Antibody Fv design against a Thermoprotei RNA-binding protein

The surface this Fv covers on its target, an RNA-binding protein from Thermoprotei, is mostly helical. A helix rich in glutamate and arginine lies beneath the heavy chain loops, while the light chain reaches a neighboring area of polar and hydrophobic side chains. Every structure and binding outcome described here comes from computation, not measurement.

Target: MSTALSNSAVSLVVVRVGKRGITNALIRELDNILKARGVVKVKLLRSFRESHDVDREVRARLAEELAERLRAEVIDVRGYTIVLKRGRGITG

Starting Fv: VH: QVQLVQSGAEVKKPGASVKVSCKASGYTFTSRWINWVRQATGQGLEWMGWISPKSGTAGYAQKFQGRVTMTRNTSISTAYMELSSLRSEDTAVYYCARFVLEPTSAYYDYWGQGTTVTVSS VL: QSVLTQPPSVSAAPGQKVTISCSGSSSDVFSLGVSWYQQLPGTAPKLLIYDNSKRPSGIPDRFSGSKSGTSATLGITGLQTGDEADYYCGTLSSPFTLSFVFGGGTKLTVL

Here is the predicted structure of the unmutated complex.
């Protein structure tokens, strides 16, 4: 289900999570992108995945945690990418 | 008005399990996470874990991993916390609380009244 | 052991001001918003302050919060005997894990 992504025509902004991990600065960056664009792709780089032993369960939990913290919905989880969307009715 | 109403007091023997309920009203149950927090007599607040009512996914404090299960029934707007293999140290008041999670902060804006669980031999 | 340190007790006379501190054990923990809870004897905790300094509806402005460096402070002015309670700070631990942590609590006595 990617109806929202198929209509945007705008390339997704990608935020990469590397060695420093999921910092408050990264969360603020994600929040700002969601405010401006409504959608963001989060890519977990190898340096992050290796230091945190990211498996399927950890990835799913991270997606839930990010979505809740950012008041967004998970609309896609594939490999080591997570796509988050903030709907119009979702407010802070 | 948001309200969280918990089940009544429980008395258990060591080794048993307890399941505490938390019925939410006054808001869309699936819109916010529920956390469980306990407090032994004369002690501070101890976080136990969270549940997403929307997905049913839960995360637990390491201390309780393997003994706690958090669930919910969305049709009756109720969250549950079950603690197994009870010990006397589990004697406490157990609270549910509505969890508000923001990008750089988190807090509990509404609390249940608490459920006293006494574990005695 | 709690990663948020509070004094075990504070006291002051009615009408006076008191402050309650909450110190973080690391800068990562304390880069996040702090919340404060009042627990009157025999009752559930109640939110007083969130996101360092914001008051929910119904909390009087004599309750205030601030954060500077690795320390957060709850201020209470115009103390009343009804303010006698335990006070807890709380915040998210570590940005990677979605774990919440409370301070050890501070007992306020109004003399």
């Amino acid at each position: 289900m990617s109806t929202a992504l198929s209509n945007s025509a705008v390339s997704l902004v990608v935020v990469r999570v590397g060695k420093r991990g999921i910092t408050n600065a990264l969360i603020r960056e994600l929040d700002n992108i969601l405010k401006a664009r409504g959608v963001v792709k989060v890519k977990l780089l190898r340096s992050f995945r290796e230091s945190h032993d990211v498996d399927r369960e950890v990835r799913a939990r991270l997606a839930e945690e990010l979505a809740e913290r950012l008041r967004a919905e998970v609309i896609d989880v594939r490999g080591y990418t997570i796509v988050l969307k903030r709907g119009r009715g979702i407010t802070g | 008005q948001v309200q969280l109403v918990q089940s009544g007091a429980e008395v258990k023997k060591p080794g048993a399990s307890v399941k505490v309920s938390c019925k939410a009203s006054g808001y869309t149950f699936t819109s916010r996470w529920i956390n469980w927090v306990r407090q032994a007599t004369g002690q501070g607040l101890e976080w136990m874990g969270w549940i997403s009512p929307k997905s049913g996914t839960a995360g637990y404090a390491q201390k309780f991993q393997g003994r706690v299960t958090m669930t919910r029934n969305t049709s009756i707007s109720t969250a549950y916390m079950e603690l197994s293999s009870l010990r006397s140290e589990d004697t406490a008041v157990y609270y549910c609380a509505r969890f508000v999670l923001e990008p750089t902060s988190a807090y509990y804006d509404y609390w249940g009244q608490g459920t006293t669980v006494t574990v005695s031999s | 052991q709690s990663v948020l340190t509070q004094p075990p007790s504070v006291s002051a006379a009615p009408g006076q001001k008191v402050t309650i501190s909450c110190s973080g054990s690391s800068s990562d923990v304390f880069s996040l918003g702090v919340s404060w809870y009042q627990q009157l004897p025999g009752t559930a905790p109640k939110l007083l302050i969130y996101d360092n300094s914001k008051r929910p509806s119904g909390i009087p402005d004599r309750f205030s919060g601030s954060k500077s460096g690795t320390s957060a402070t709850l201020g209470i002015t115009g103390l009343q005997t009804g303010d006698e309670a335990d006070y807890y700070c709380g915040t998210l631990s570590s940005p990677f894990t979605l774990s919440f942590v409370f301070g050890g609590g501070t007992k306020l006595t109004v003399l």

Residues are numbered sequentially along each chain. Binder residues are marked heavy or light, and all others belong to the target. Each mutant is compared with the reference, the best design so far.

Heavy Thr57→Ile, in CDR-H2, is predicted to stabilize the complex greatly. Threonine only grazes Glu64, whereas isoleucine rests against both Arg61 and Glu64. These charged side chains have hydrocarbon stems, which a larger nonpolar residue probably covers better. Heavy Arg32 also moves away from the like-charged Arg71. This mutant becomes the reference.

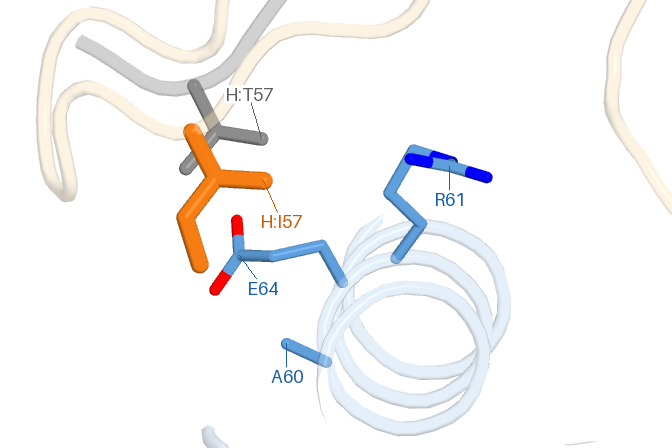
Heavy Thr57→Ile beside Ala60, Arg61 and Glu64, with the old side chain in gray, the new one in orange and target residues in blue. Dashes in these pictures mark polar contacts in a single prediction; the text follows the consensus of the predictions, so the two can differ.

Heavy Leu101→Ile, in CDR-H3, is expected to hurt. Both isomers lie against Glu68 and Arg69, but with isoleucine heavy Pro103 loses its contact with Asp31 and heavy Arg32 again approaches Arg71. A new backbone hydrogen bond from light Pro95 to Arg69 does not compensate. Branching closer to the backbone may shift how the loop sits.

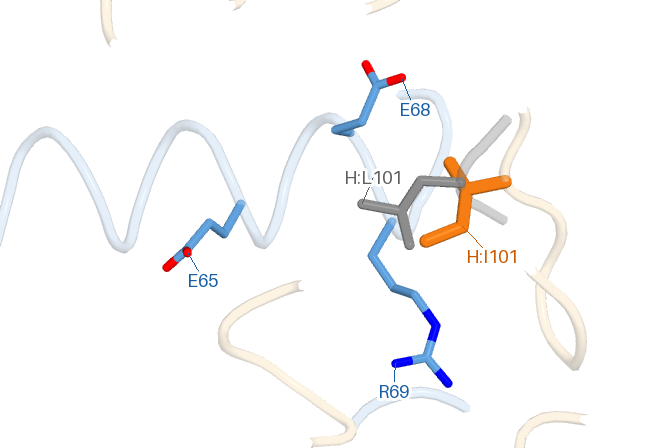
Heavy Leu101→Ile with Glu65, Glu68 and Arg69.

The calculation strongly disfavors heavy Pro103→Glu, further along CDR-H3. Proline touches Asp31 and Arg69, and its backbone hydrogen-bonds to Arg69. The mutant cannot be placed reliably on the target, so its contacts are unknown. Plausibly, glutamate loosens a loop that the ring held in shape and brings negative charge toward Asp31.

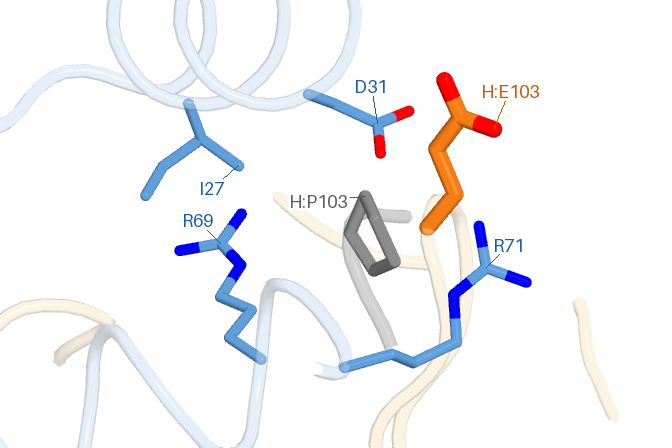
Heavy Pro103→Glu laid onto the reference pose, with Ile27, Asp31, Arg69 and Arg71.

Heavy Leu101→Glu is predicted to be highly deleterious. Leucine lies across Glu68 and Arg69, and no dependable complex emerges with the acid in its place. Although glutamate could in principle pair with Arg69, it would also sit beside Glu68 and remove nonpolar cover from both.

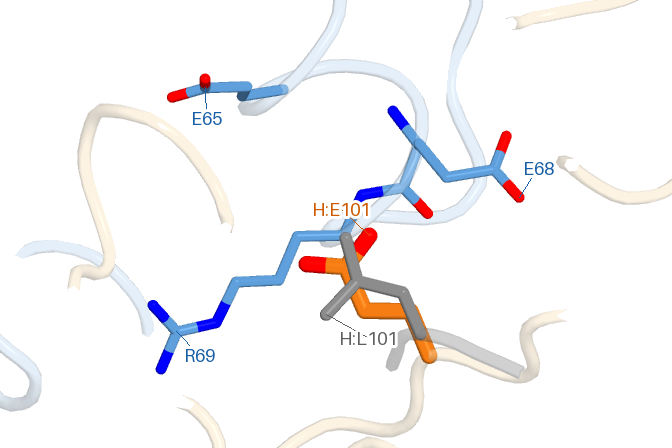
Heavy Leu101→Glu overlaid on the reference pose, with Glu65, Glu68 and Arg69.

In CDR-H1, heavy Trp33→Lys is predicted to destabilize the complex. Tryptophan spans Glu64, Glu65 and Glu68 and hydrogen-bonds to Glu68. Lysine forms salt bridges with Glu64 and Glu68, but its packing shrinks to Glu64. Elsewhere, heavy Trp50 and light Pro95 gain contacts, while heavy Ile57 leaves Arg61 and heavy Pro103 loses its Asp31 contact and its hydrogen bond to Arg69. Even over an acidic patch, a broad ring seems to be worth more than a complementary charge.

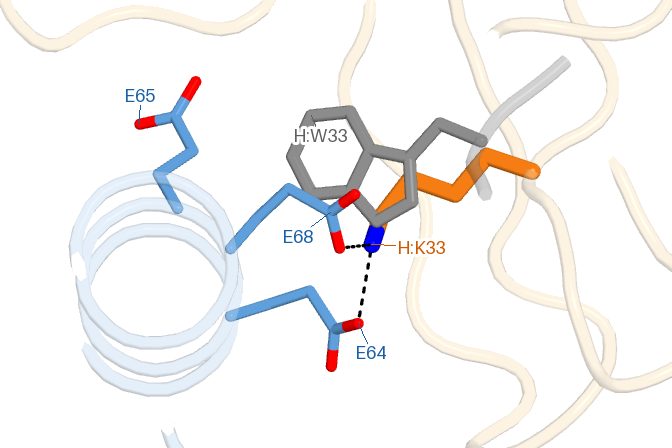
Heavy Trp33→Lys with Glu64, Glu65 and Glu68.

Heavy Ser55→Trp, in CDR-H2, is expected to hurt badly. The serine hydrogen-bonds to Glu64, and the mutant has no trustworthy docked arrangement. The likely costs are the missing hydroxyl and the difficulty of fitting an indole where a small residue closely approaches the helix.

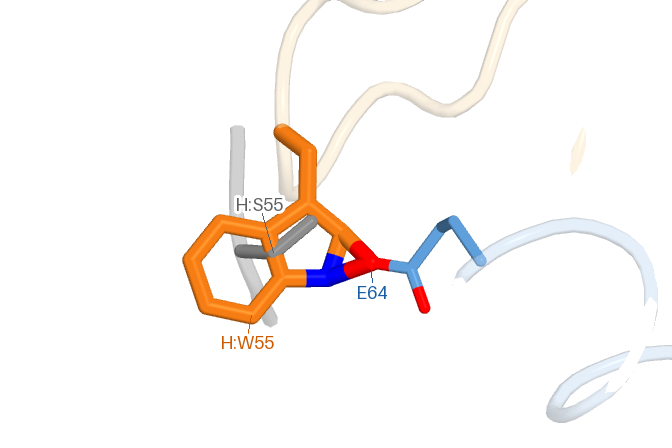
Heavy Ser55→Trp next to Glu64.

Heavy Trp50→Arg, in the same loop, is heavily disfavored by the calculation. In the reference, the ring presses against Glu64 and Glu65. Arginine might seem a natural partner for those acids, yet its complex cannot be modelled with confidence. Loss of the rigid aromatic face may be responsible, perhaps along with repulsion from nearby Arg61.

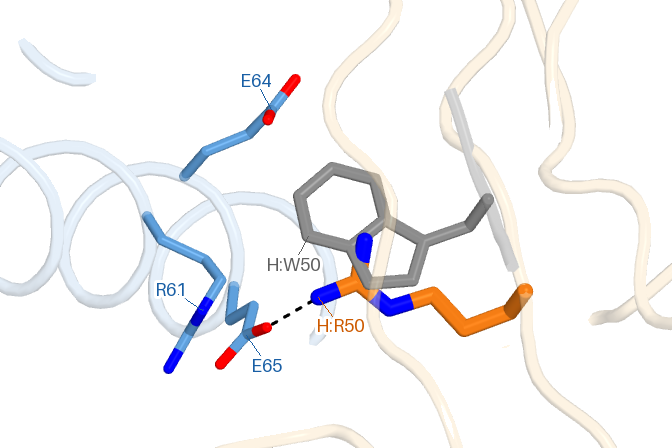
Heavy Trp50→Arg with Arg61, Glu64 and Glu65.

Heavy Leu101→Trp is predicted to be deleterious. Tryptophan keeps the contacts with Glu68 and Arg69 and adds a hydrogen bond to the Arg69 backbone, while heavy Trp50, light Pro95 and light Leu98 also gain contacts. However, heavy Pro103 gives up both Asp31 and its own hydrogen bond to Arg69. As the isoleucine mutant also loses the Asp31 contact, leucine's shape may be what lets the rest of CDR-H3 settle.

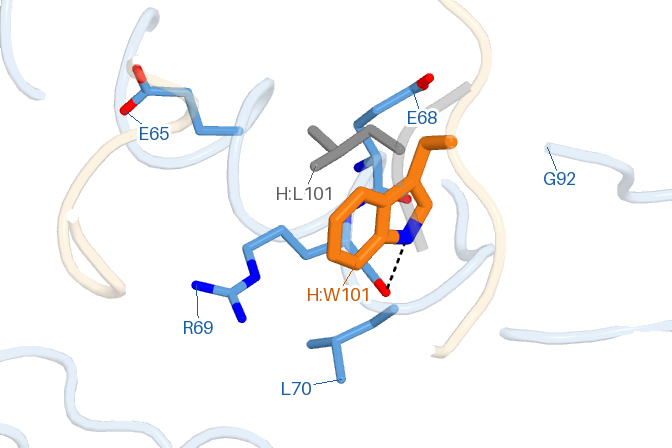
Heavy Leu101→Trp with Glu65, Glu68, Arg69, Leu70 and Gly92.

In CDR-L3, light Pro95→Trp is predicted to destabilize the complex severely. Proline merely brushes Ile22, and the mutant's position on the target is uncertain, so direct contacts do not explain the size of the effect. The proline may shape the loop that presents light Phe96 and light Leu98, or tryptophan may simply be too large.

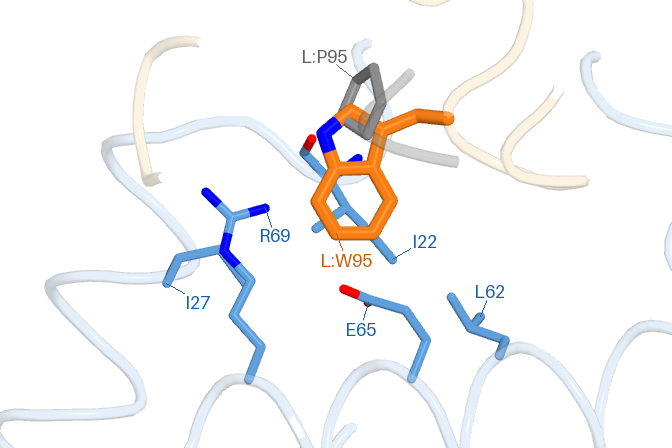
Light Pro95→Trp with Ile22, Ile27, Leu62, Glu65 and Arg69.

Heavy Trp50→Lys is expected to hurt a great deal. The swap removes the ring that covers Glu64 and Glu65, and no reliable binding mode results. Lysine and arginine fare alike here, which suggests that a flexible cation cannot stand in for aromatic packing.

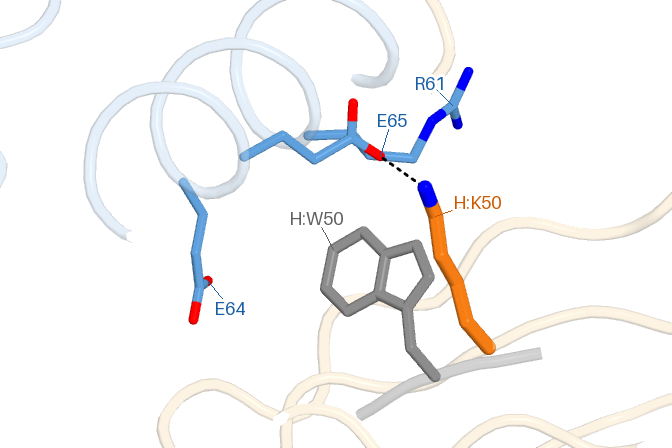
Heavy Trp50→Lys with Arg61, Glu64 and Glu65.

The calculation sharply disfavors light Ser31→Arg, in CDR-L1. Serine makes a hydrogen bond to Asn24, while the arginine mutant yields no convincing complex. The long side chain probably cannot reproduce that short-range bond, and it may bring positive charge near Arg69.

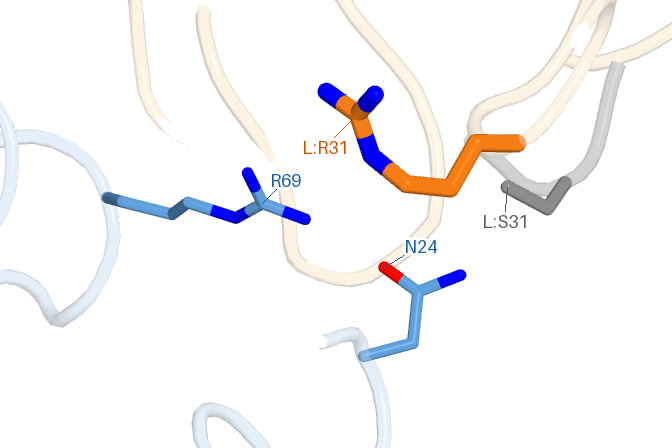
Light Ser31→Arg with Asn24 and Arg69.

At the adjacent position, light Leu32→Pro is predicted to be highly beneficial. Leucine leans on Asn24, whereas proline lies against Arg69. The heavy chain responds too: heavy Glu102 gains a backbone hydrogen bond to Arg69, and heavy Trp50 reaches Arg61. The gain comes even though heavy Trp33 loses its hydrogen bond to Glu68 and heavy Arg32 returns to the vicinity of Arg71. The compact ring may let both chains close around Arg69. This mutant, which retains heavy Ile57, becomes the reference.

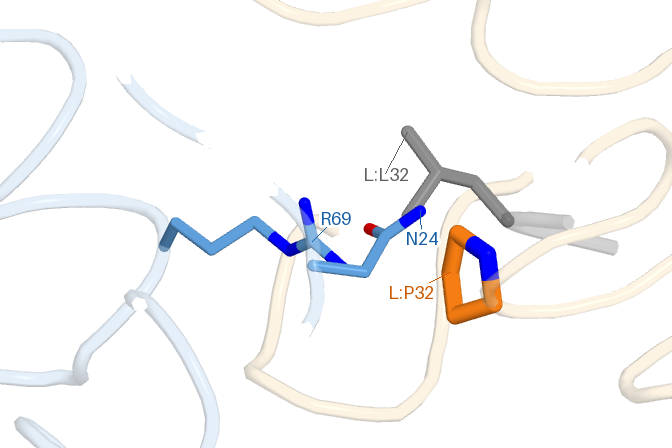
Light Leu32→Pro with Asn24 and Arg69.

Heavy Arg32→Asp, in CDR-H1, is predicted to destabilize the complex greatly. Arginine sits near Arg71, so reversing the charge might have turned repulsion into attraction, but the mutant cannot be confidently positioned. The contacts leave this unexplained. Aspartate could be repelled by Glu68, or the arginine could support the binder's own loops.

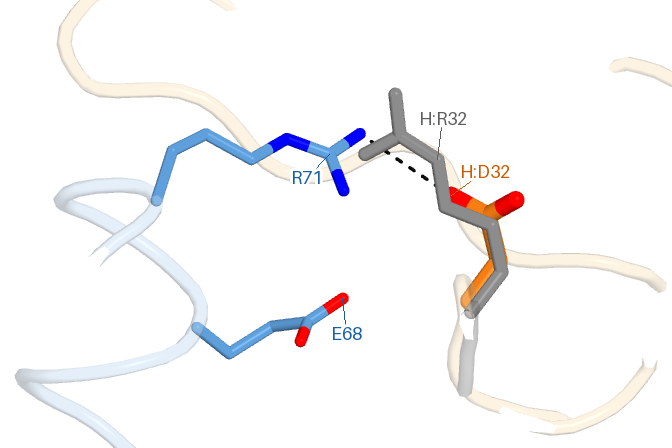
Heavy Arg32→Asp with Glu68 and Arg71.

Heavy Ser55→Tyr is strongly disfavored by the calculation. Tyrosine rests on Glu64 without the hydrogen bond that serine makes, and light Leu98 loses its backbone hydrogen bond to Glu65. Taken with the tryptophan mutant, this suggests that aromatic bulk here replaces the polar contact poorly and may disturb the fit further along the helix.

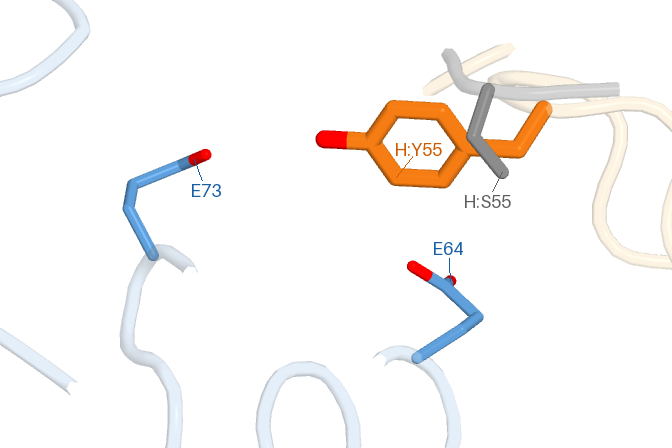
Heavy Ser55→Tyr with Glu64 and Glu73.

Light Ser31→Leu is expected to hurt severely. The hydrogen bond to Asn24 disappears, and leucine finds no lasting partner. Heavy Glu102 and heavy Pro103 both lose their backbone hydrogen bonds to Arg69, and heavy Arg32 moves off Arg71. With arginine also disfavored, the position appears to need a small polar residue, whose hold may help keep CDR-H3 aligned.

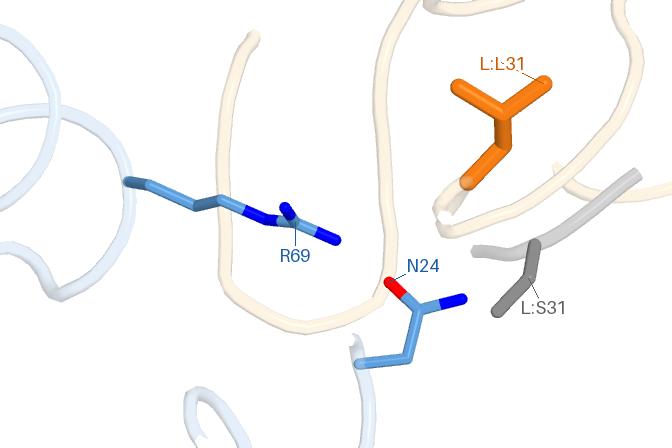
Light Ser31→Leu with Asn24 and Arg69.

Heavy Ser52→Val, in CDR-H2, is predicted to be very deleterious. Serine nestles against Glu64 and hydrogen-bonds to it, while the valine mutant's placement is unresolved. Valine is only modestly larger, but it has no hydroxyl, and its methyl groups would probably crowd the carboxylate.

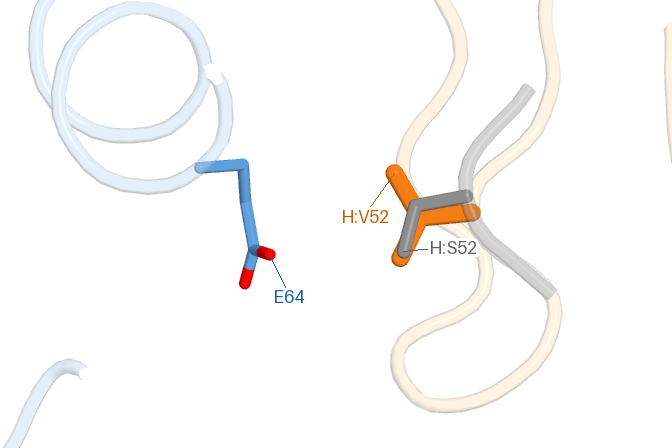
Heavy Ser52→Val next to Glu64.

The best design overall carries heavy Thr57→Ile and light Leu32→Pro. The calculation favors it over the starting Fv by a wide margin and models its interface with confidence.

Final Fv: VH: QVQLVQSGAEVKKPGASVKVSCKASGYTFTSRWINWVRQATGQGLEWMGWISPKSGIAGYAQKFQGRVTMTRNTSISTAYMELSSLRSEDTAVYYCARFVLEPTSAYYDYWGQGTTVTVSS VL: QSVLTQPPSVSAAPGQKVTISCSGSSSDVFSPGVSWYQQLPGTAPKLLIYDNSKRPSGIPDRFSGSKSGTSATLGITGLQTGDEADYYCGTLSSPFTLSFVFGGGTKLTVL

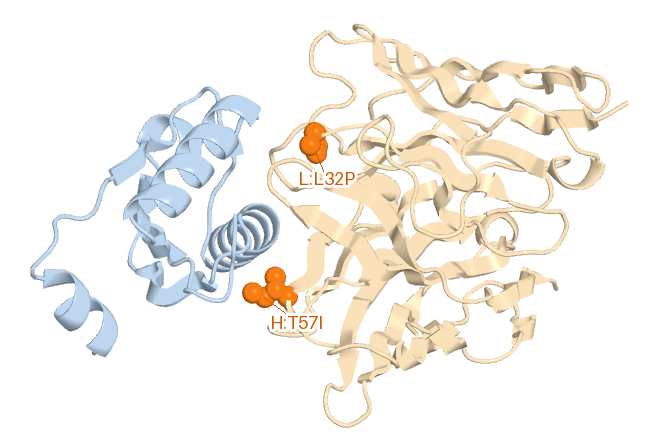
The whole final complex, with the target in pale blue, the binder in pale orange and the side chains that differ from the start as orange spheres.

For this target, the predictions favor covering the charged helix from Ala60 to Arg69 with well-fitted nonpolar side chains. That means broad aromatic rings at heavy 33 and heavy 50, isoleucine at heavy 57 over Ala60, Arg61 and Glu64, and leucine at heavy 101 across Glu68 and Arg69. Around Arg69 they favor prolines at light 32 and heavy 103, together with backbone hydrogen bonds from CDR-H3. Small hydrogen-bonding side chains supply the polar anchors: heavy Ser52 and heavy Ser55 for Glu64, and light Ser31 for Asn24. In CDR-L3, light Pro95 is preferred to tryptophan, while light Phe96, on Phe48 and His52, and light Leu98, on Glu65, remain untested.

The predictions argue against putting bulk in place of those serines, trading rings or leucine for charged side chains, and reversing the charge of heavy Arg32 just because it lies near Arg71. They also suggest that a new salt bridge or hydrogen bond is a poor bargain when heavy Pro103 loses its contacts in return.